Designing a minibinder against a bacterial nucleotidyltransferase family protein

The site on this nucleotidyltransferase family protein poses a mixed chemical problem: a largely helical surface sets exposed hydrophobic side chains among charged ones, and a binder has to cover the former without burying the latter unpaired. All structures and binding changes here are computational predictions, not observations.

The target sequence is: MVKEQLLTDIENEPPNYITSKWVVERVPFIFNGDIELYIDWKERLSLLIGVDSKSIVFTGSSAVGFSLNPEKNFKPFDESSDVDVAIISTHYFNISWHYLRNIGTDLFRLKPKEKNAIDDHRQRLIYWGTIATDKIVQLLPFGKKWVDAIDNMRTIEPTKDREINFRIYKDFEALRSYQTGSIKKLKDTLLKP

The starting binder, a helical design of 63 residues, is: SVLAQALALILEYATPKARQRAGYKGDAGFDFDAKADEIVPLVDQLSPEEKRIADDETNRLQQ

A model of the two together, with the target as the first chain:
Amino acid sequence: MVKEQLLTDIENEPPNYITSKWVVERVPFIFNGDIELYIDWKERLSLLIGVDSKSIVFTGSSAVGFSLNPEKNFKPFDESSDVDVAIISTHYFNISWHYLRNIGTDLFRLKPKEKNAIDDHRQRLIYWGTIATDKIVQLLPFGKKWVDAIDNMRTIEPTKDREINFRIYKDFEALRSYQTGSIKKLKDTLLKP
Amino acid sequence: SVLAQALALILEYATPKARQRAGYKGDAGFDFDAKADEIVPLVDQLSPEEKRIADDETNRLQQ
Repeated sequence: MVKEQLLTDIENEPPNYITSKWVVERVPFIFNGDIELYIDWKERLSLLIGVDSKSIVFTGSSAVGFSLNPEKNFKPFDESSDVDVAIISTHYFNISWHYLRNIGTDLFRLKPKEKNAIDDHRQRLIYWGTIATDKIVQLLPFGKKWVDAIDNMRTIEPTKDREINFRIYKDFEALRSYQTGSIKKLKDTLLKP
Repeated sequence: SVLAQALALILEYATPKARQRAGYKGDAGFDFDAKADEIVPLVDQLSPEEKRIADDETNRLQQ
């Protein structure tokens, strides 16, 4: 089974190799082995938001086939699951970073959840080279473009009618570091004394 | 002035020392959303030049 193979790899392989095998170099689980659908899906998104197809990487349960969050008890990927997509773009990361530094007094008009997300980015996520757009995408200068792109991708398989969450990474090193850190945390939870 | 009043409230919002000087005991006793609601109407009264000053100070305090 896919889950047993991953758990074996967690026991026996270095975290960076696991990241390559299960995330970065993988045809994501959601595509069910259909590499042509995966290629076409990425090409469509790449044209909508202006990034190279190689810079679009599925993460999370849509990539692996089940949740790697220990608190979700390894929930299998199913029809109700969100789709998490990494967008590797120094360009979009820099625009987002500039926004976060220059909100001015408009900060005081934001909804509480938006203010909390801004604080989390300023204090934590920027350091790790990532932007979680799910709560702040509408605030970003490119937000309408990305919301429109998400809406478009929700009209085609395999992401039809699914929640799609983009996460921006500054570069591939930031993606690998973040994903490898998640694998290490999972390994520690599974092998805890 | 309205600008001075807005800047004082922005400082309380942004800095623990200003909150301490105003008598608040840590972040648990400080309602950030209520403070933001006090700041907005003051910002609405600012001239464009005063607004730029308030924006710049808000950004500086976020560093």

At the outset, binder residues I10, Y13, A36, I39, V40 and T58 gather around the target's F108. The binder's D33 and D44 pair with target K115 and R109, while its D55, N59 and Q62 hydrogen-bond to T105, G104 and R122, respectively. Each variant is built on the best design so far, the template, and compared with it. Replacements are always in the binder.

1. We begin with P16V and Q62M, and the predicted call is enhanced binding. In helix 3, position 62 trades its hydrogen bond to target R122 for packing against L107, a natural partner for methionine. Position 16 makes no lasting contact either way, but elsewhere in helix 1 the binder's R21 now reaches target D119 and Q123. Removing the proline may help it get there, though the two replacements cannot be separated. This variant becomes the template.

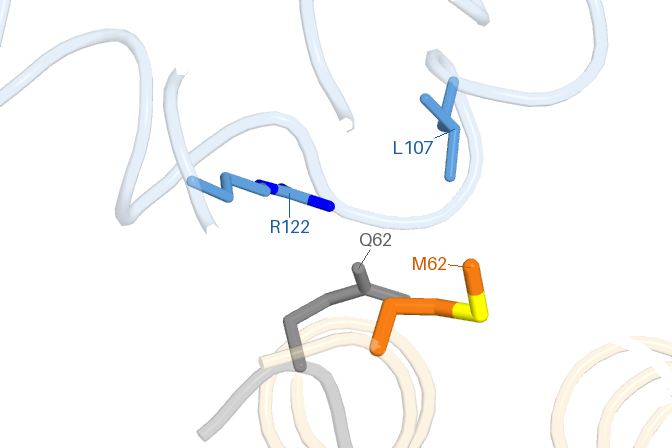
Q62M is shown with target L107 and R122, with the old side chain in gray, the new one in orange and target residues in blue. Only one of the repeated predictions is pictured each time, with dashes for its possible hydrogen bonds; a bond that most other predictions lack is treated as absent in the text.

2. After A36N and K51P, predicted affinity is lower. N36, in helix 2, adds hydrogen bonds to target K115 and the F108 backbone, but binder D33 loses both its K115 salt bridge and its packing on P112. P51 gives up a marginal contact and may also strain helix 3. The new hydrogen bonds apparently do not cover these costs.

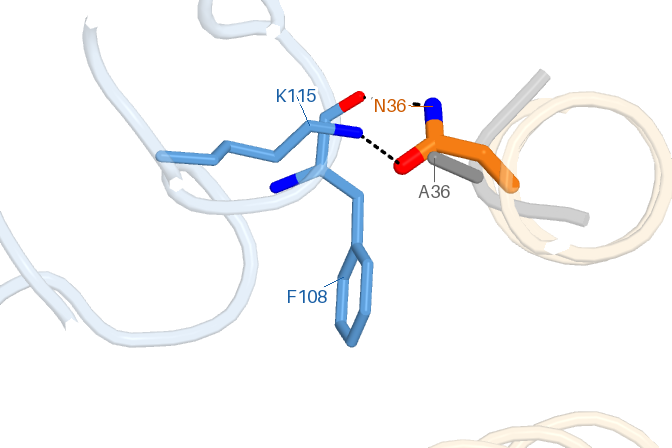
A36N is shown with target F108 and K115.

3. With Y13I and D44Y applied, modelled binding is greatly reduced. I13 still meets target F108, though without an aromatic ring. Y44 lies against target R109 but cannot balance its charge as aspartate did. Either change could outweigh the hydrogen bonds gained elsewhere by binder R21, N59 and M62.

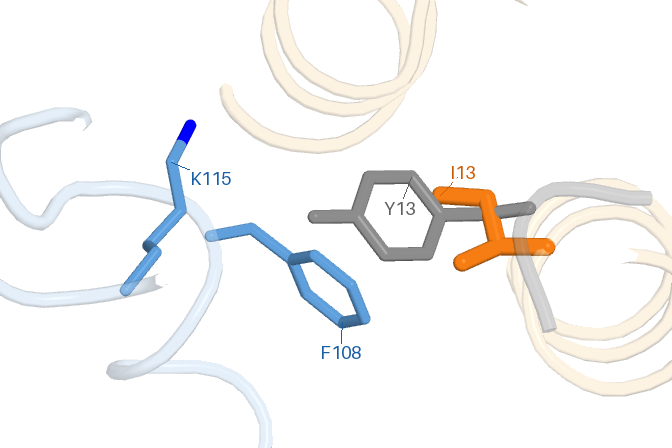
Y13I is shown with target F108 and K115.

4. The computed effect of Y13F and A36V on binding is unfavorable. Both residues keep their contact with target F108, yet binder D33 again lets go of P112 and K115. That echoes A36N and suggests that extra bulk at 36 disturbs this end of helix 2. The missing tyrosine hydroxyl may also matter.

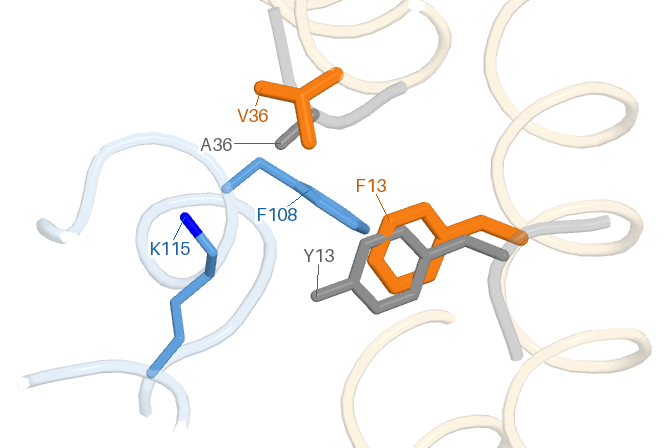
Y13F and A36V are shown with target F108 and K115.

5. Next come Y13R, R21K and I39L, for which the prediction is much weaker binding. K21 loses the salt bridge to target D119 and only grazes Q123, although binder K17 takes over D119. R13 and L39 both still touch target F108. Putting a charge into that hydrophobic cluster is a plausible cost, but it is not tested alone.

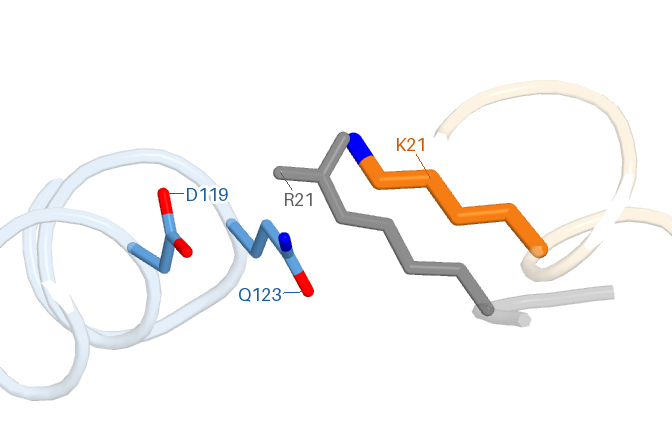
R21K is shown with target D119 and Q123.

6. After I39V, N59T and Q63E, affinity is expected to fall. The shorter T59 keeps a hydrogen bond to the target's R101 backbone, but loses the one to G104 and the packing on N102. V39 stays on F108, and E63 forms a salt bridge with R101. A charge pair at the binder's exposed end may be poor compensation for asparagine's fit to the backbone.

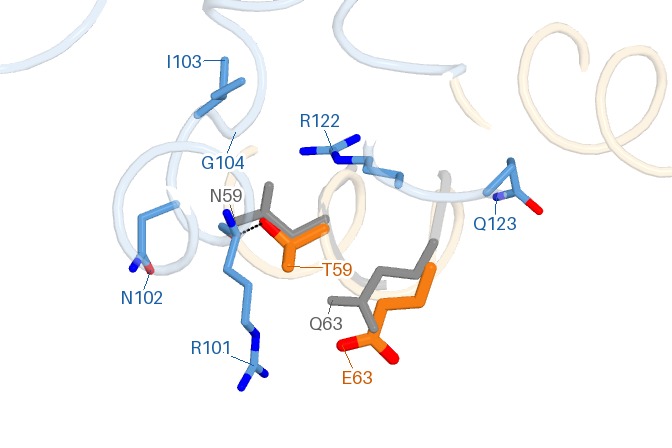
N59T and Q63E are shown with target R101, N102, I103, G104, R122 and Q123.

7. With I10A, R21M and I39A in place, binding is predicted to be about the same. Both alanines still contact target F108. M21 keeps Q123 but loses D119, which binder K17 picks up, while binder K51 pairs with target D106. These new salt bridges may offset the smaller hydrophobic side chains. The template is unchanged.

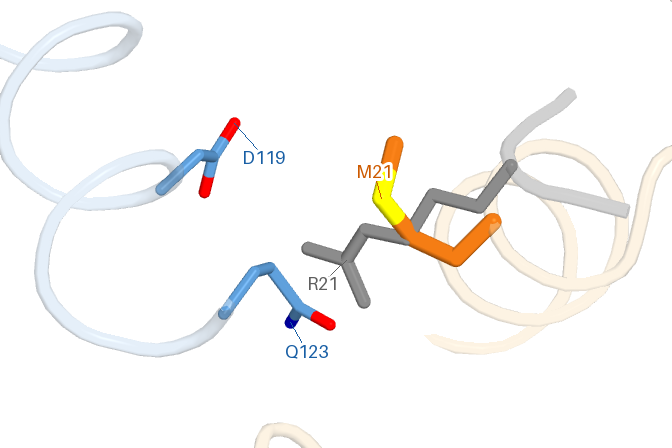
R21M is shown with target D119 and Q123.

8. The modelled effect of D33E, K51R and Q63R is favorable. E33 preserves the contacts with target P112 and K115. Where lysine scarcely reached the target, R51 hydrogen-bonds to T105 and pairs with D106, despite the like charge of R109 nearby. R63 adds a hydrogen bond to target Q123 through its backbone. R51 shows the clearest gain in contacts, but the credit belongs to the set, which becomes the template.

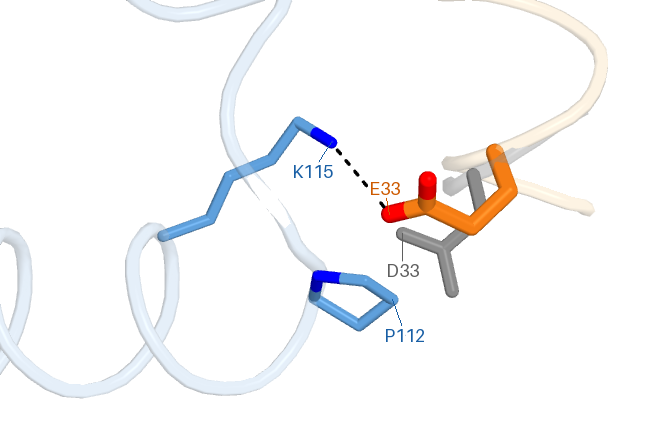
D33E is shown with target P112 and K115.

9. Turning to V40D and D55H, the call is a large predicted loss of binding. No reliable pose emerges, so only the old contacts can guide us. V40 packed against target F108 and R109, and a carboxylate beside that ring would probably be costly to bury. D55 hydrogen-bonded to both the backbone and side chain of target T105, an arrangement histidine is unlikely to reproduce.

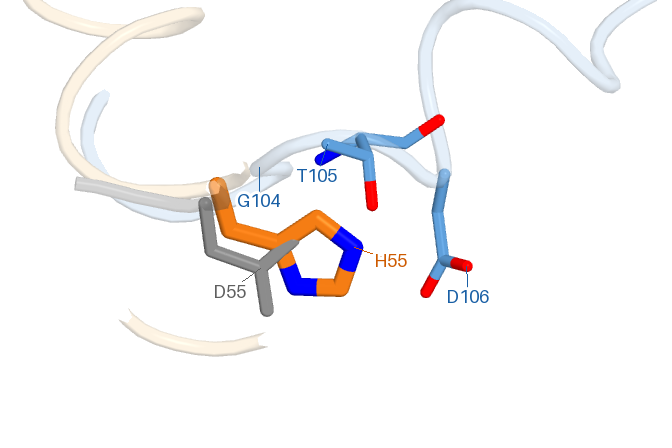
D55H is shown with target G104, T105 and D106, with the variant laid onto the template's pose.

10. After I39F, M62R and R63I, computed affinity is far lower. F39 touches target T105 as well as F108, but binder I10 loses F108, perhaps crowded out. R62 leaves target L107 and merely brushes R122 and Q123. I63 moves onto L107 and F108, giving up the Q123 hydrogen bond, and binder N59 loses its bond to R101. The new hydrophobic contacts seem to come at the expense of the existing fit.

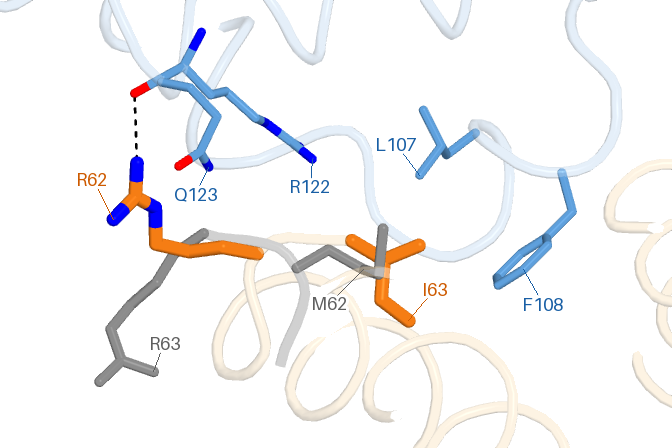
R63I and M62R are shown with target L107, F108, R122 and Q123, with the old binder laid onto the new pose.

11. With I39M and R51Y applied, modelled binding is reduced. M39 stays against target F108. Y51 hydrogen-bonds to target D106, but the salt bridge and the bond to T105 are gone. Pairing with D106 may therefore be worth more than relief from R109's charge, though M39 could share the blame.

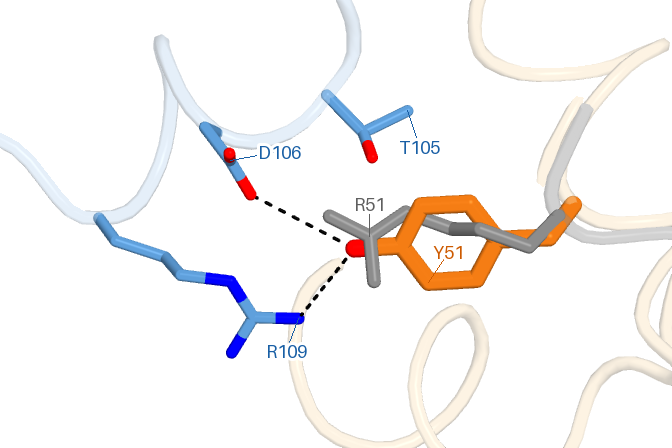
R51Y is shown with target T105, D106 and R109.

12. The predicted effect of I10K, E33Q and A54K is strongly unfavorable. The complex cannot be placed with confidence. K10 puts a charge where isoleucine met target F108, Q33 removes the charge that paired with K115, and K54 adds bulk close to T105. All add net positive charge facing a site rich in basic residues, which may contribute.

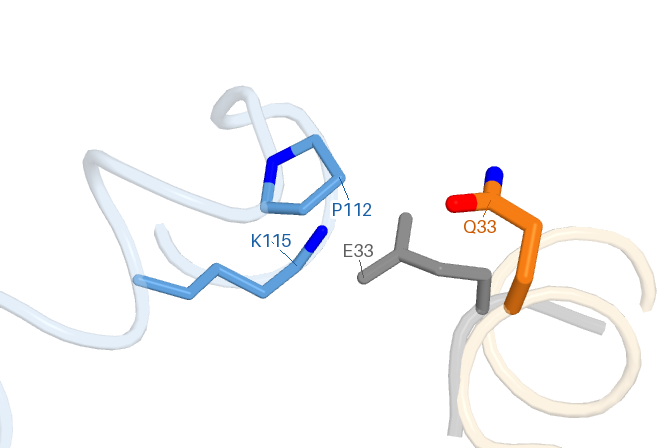
E33Q is shown with target P112 and K115, with the variant laid onto the template's pose.

13. Now take D44S, T58Y and N59Y, where the prediction is a sharp drop in binding. Again there is no trustworthy pose. Serine cannot keep the salt bridge to target R109. T58 and N59 sat close against the target around G104, where the lack of a side chain lets helix 3 approach, and tyrosines probably do not fit there.

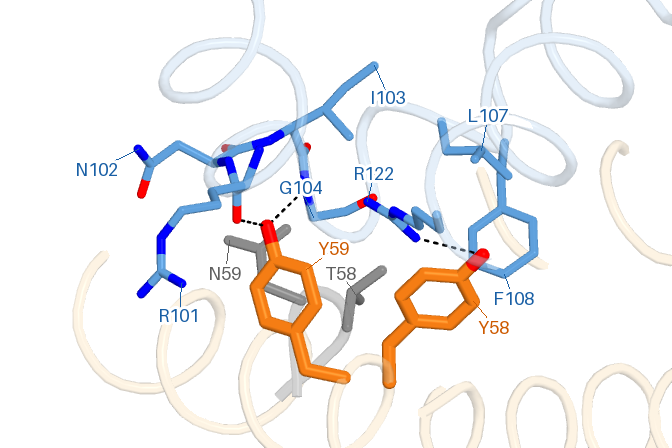
N59Y and T58Y are shown with target R101, N102, I103, G104, L107, F108 and R122.

14. After Y13M, A36L and D44K, expected affinity is much lower. M13 and L36 still touch target F108, but K44 loses R109, as one would expect of like charges. Binder E33 releases P112 and K115, repeating the pattern seen with larger residues at 36, and binder N59 loses its hydrogen bond to R101.

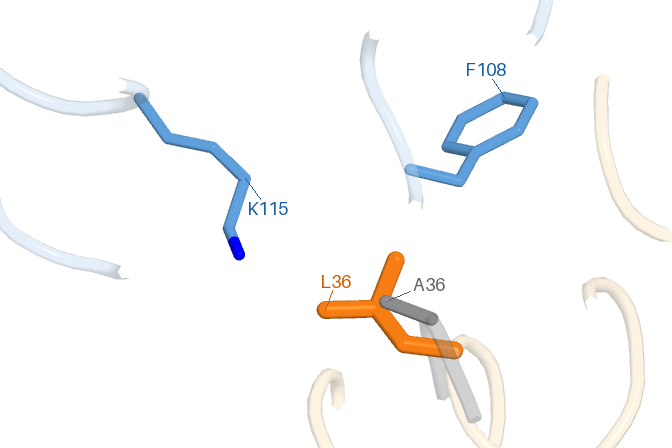
A36L is shown with target F108 and K115.

15. With A36I and T58V introduced, binding is predicted to be severely reduced. V58 keeps threonine's packing on target G104, T105 and F108. I36 still touches F108, but binder V40 comes off F108 and R109, and E33 comes off P112. The branched side chain at 36 appears to prop helix 2 away from the target.

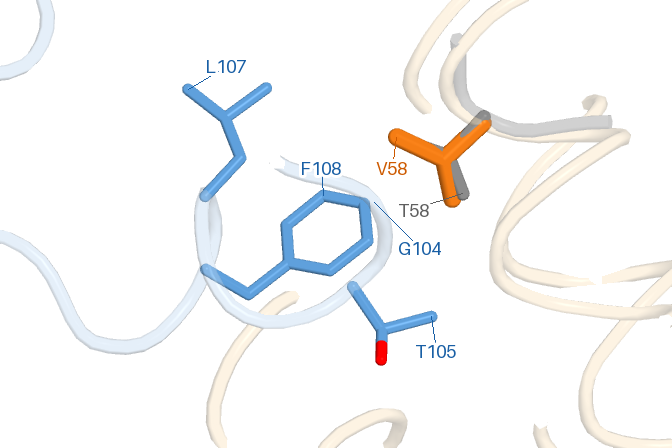
T58V is shown with target G104, T105, L107 and F108.

16. The computed effect of Y13L and A54G is markedly unfavorable. L13 no longer holds target F108, G54 loses a slight contact with T105, and the binder shifts its pose. Leucine may be a poor substitute for the ring, and glycine may loosen helix 3.

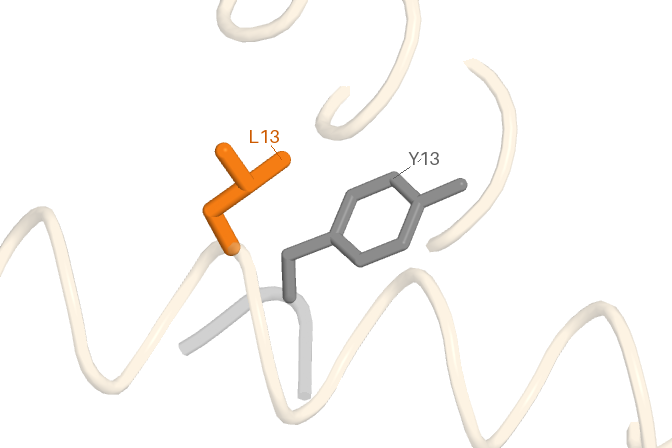
Y13L is shown with the old binder laid onto the new pose, with no target residue close enough to be drawn.

17. Consider R51Y with D55E, for which the predicted call is reduced binding. Y51 only skims target T105 and D106. E55 still packs on G104 but loses its hydrogen bonds to T105, and binder N59 loses R101. Since glutamate keeps the charge, those bonds seem to depend on aspartate's shorter reach, although R51Y clouds the cost of losing them.

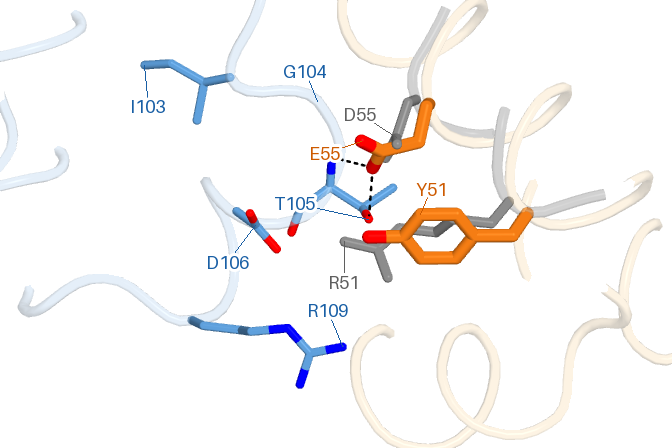
D55E and R51Y are shown with target I103, G104, T105, D106 and R109.

18. After D56E and T58V, predicted affinity is essentially the same. Position 56 has no persistent target contact in either form, and V58 again packs on target G104, T105 and F108. The threonine hydroxyl thus looks dispensable, which points to A36I as the likely cause of the loss in variant 15. The template stands.

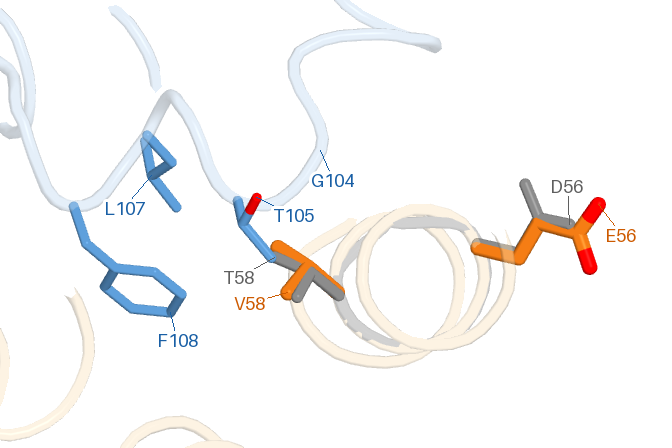
T58V and D56E are shown with target G104, T105, L107 and F108.

The best design is variant 8, which carries P16V, D33E, K51R, Q62M and Q63R. It is predicted to bind far better than the start, with a confidently modelled interface.

Its sequence is: SVLAQALALILEYATVKARQRAGYKGDAGFDFEAKADEIVPLVDQLSPEERRIADDETNRLMR

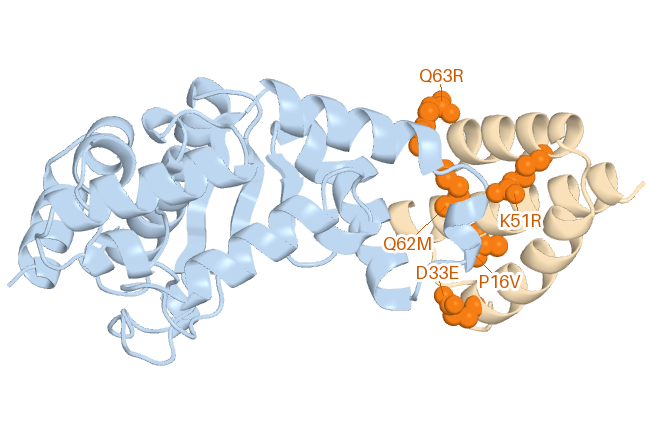
The whole final complex is shown with the target in pale blue, the binder in pale orange and side chains that differ from the start as orange spheres.

The predictions favor a close, uncharged enclosure for target F108, built from binder I10, Y13, A36, I39, V40 and T58, with M62 covering L107. Position 36 does best as alanine, since every larger residue tried disturbs neighboring contacts. Every variant lacking Y13 fares worse, although none changes it alone. Position 58 accepts threonine or valine, and 10 and 39 can shrink to alanine, at least when new salt bridges form elsewhere.

Around that core, the models favor complementary charges: binder E33 for target K115, D44 for R109, R51 for D106 and R21 for D119, though K17 can stand in for the last. They also favor short polar side chains, D55 and N59, that hydrogen-bond to the target backbone at T105, G104 and R101. Since replacements always came in groups, these preferences are inferences. On that basis, avoid charges in the F108 cluster, added bulk at 36, 58 or 59, loss of the acids at 33, 44 and 55, and proline or glycine within helix 3.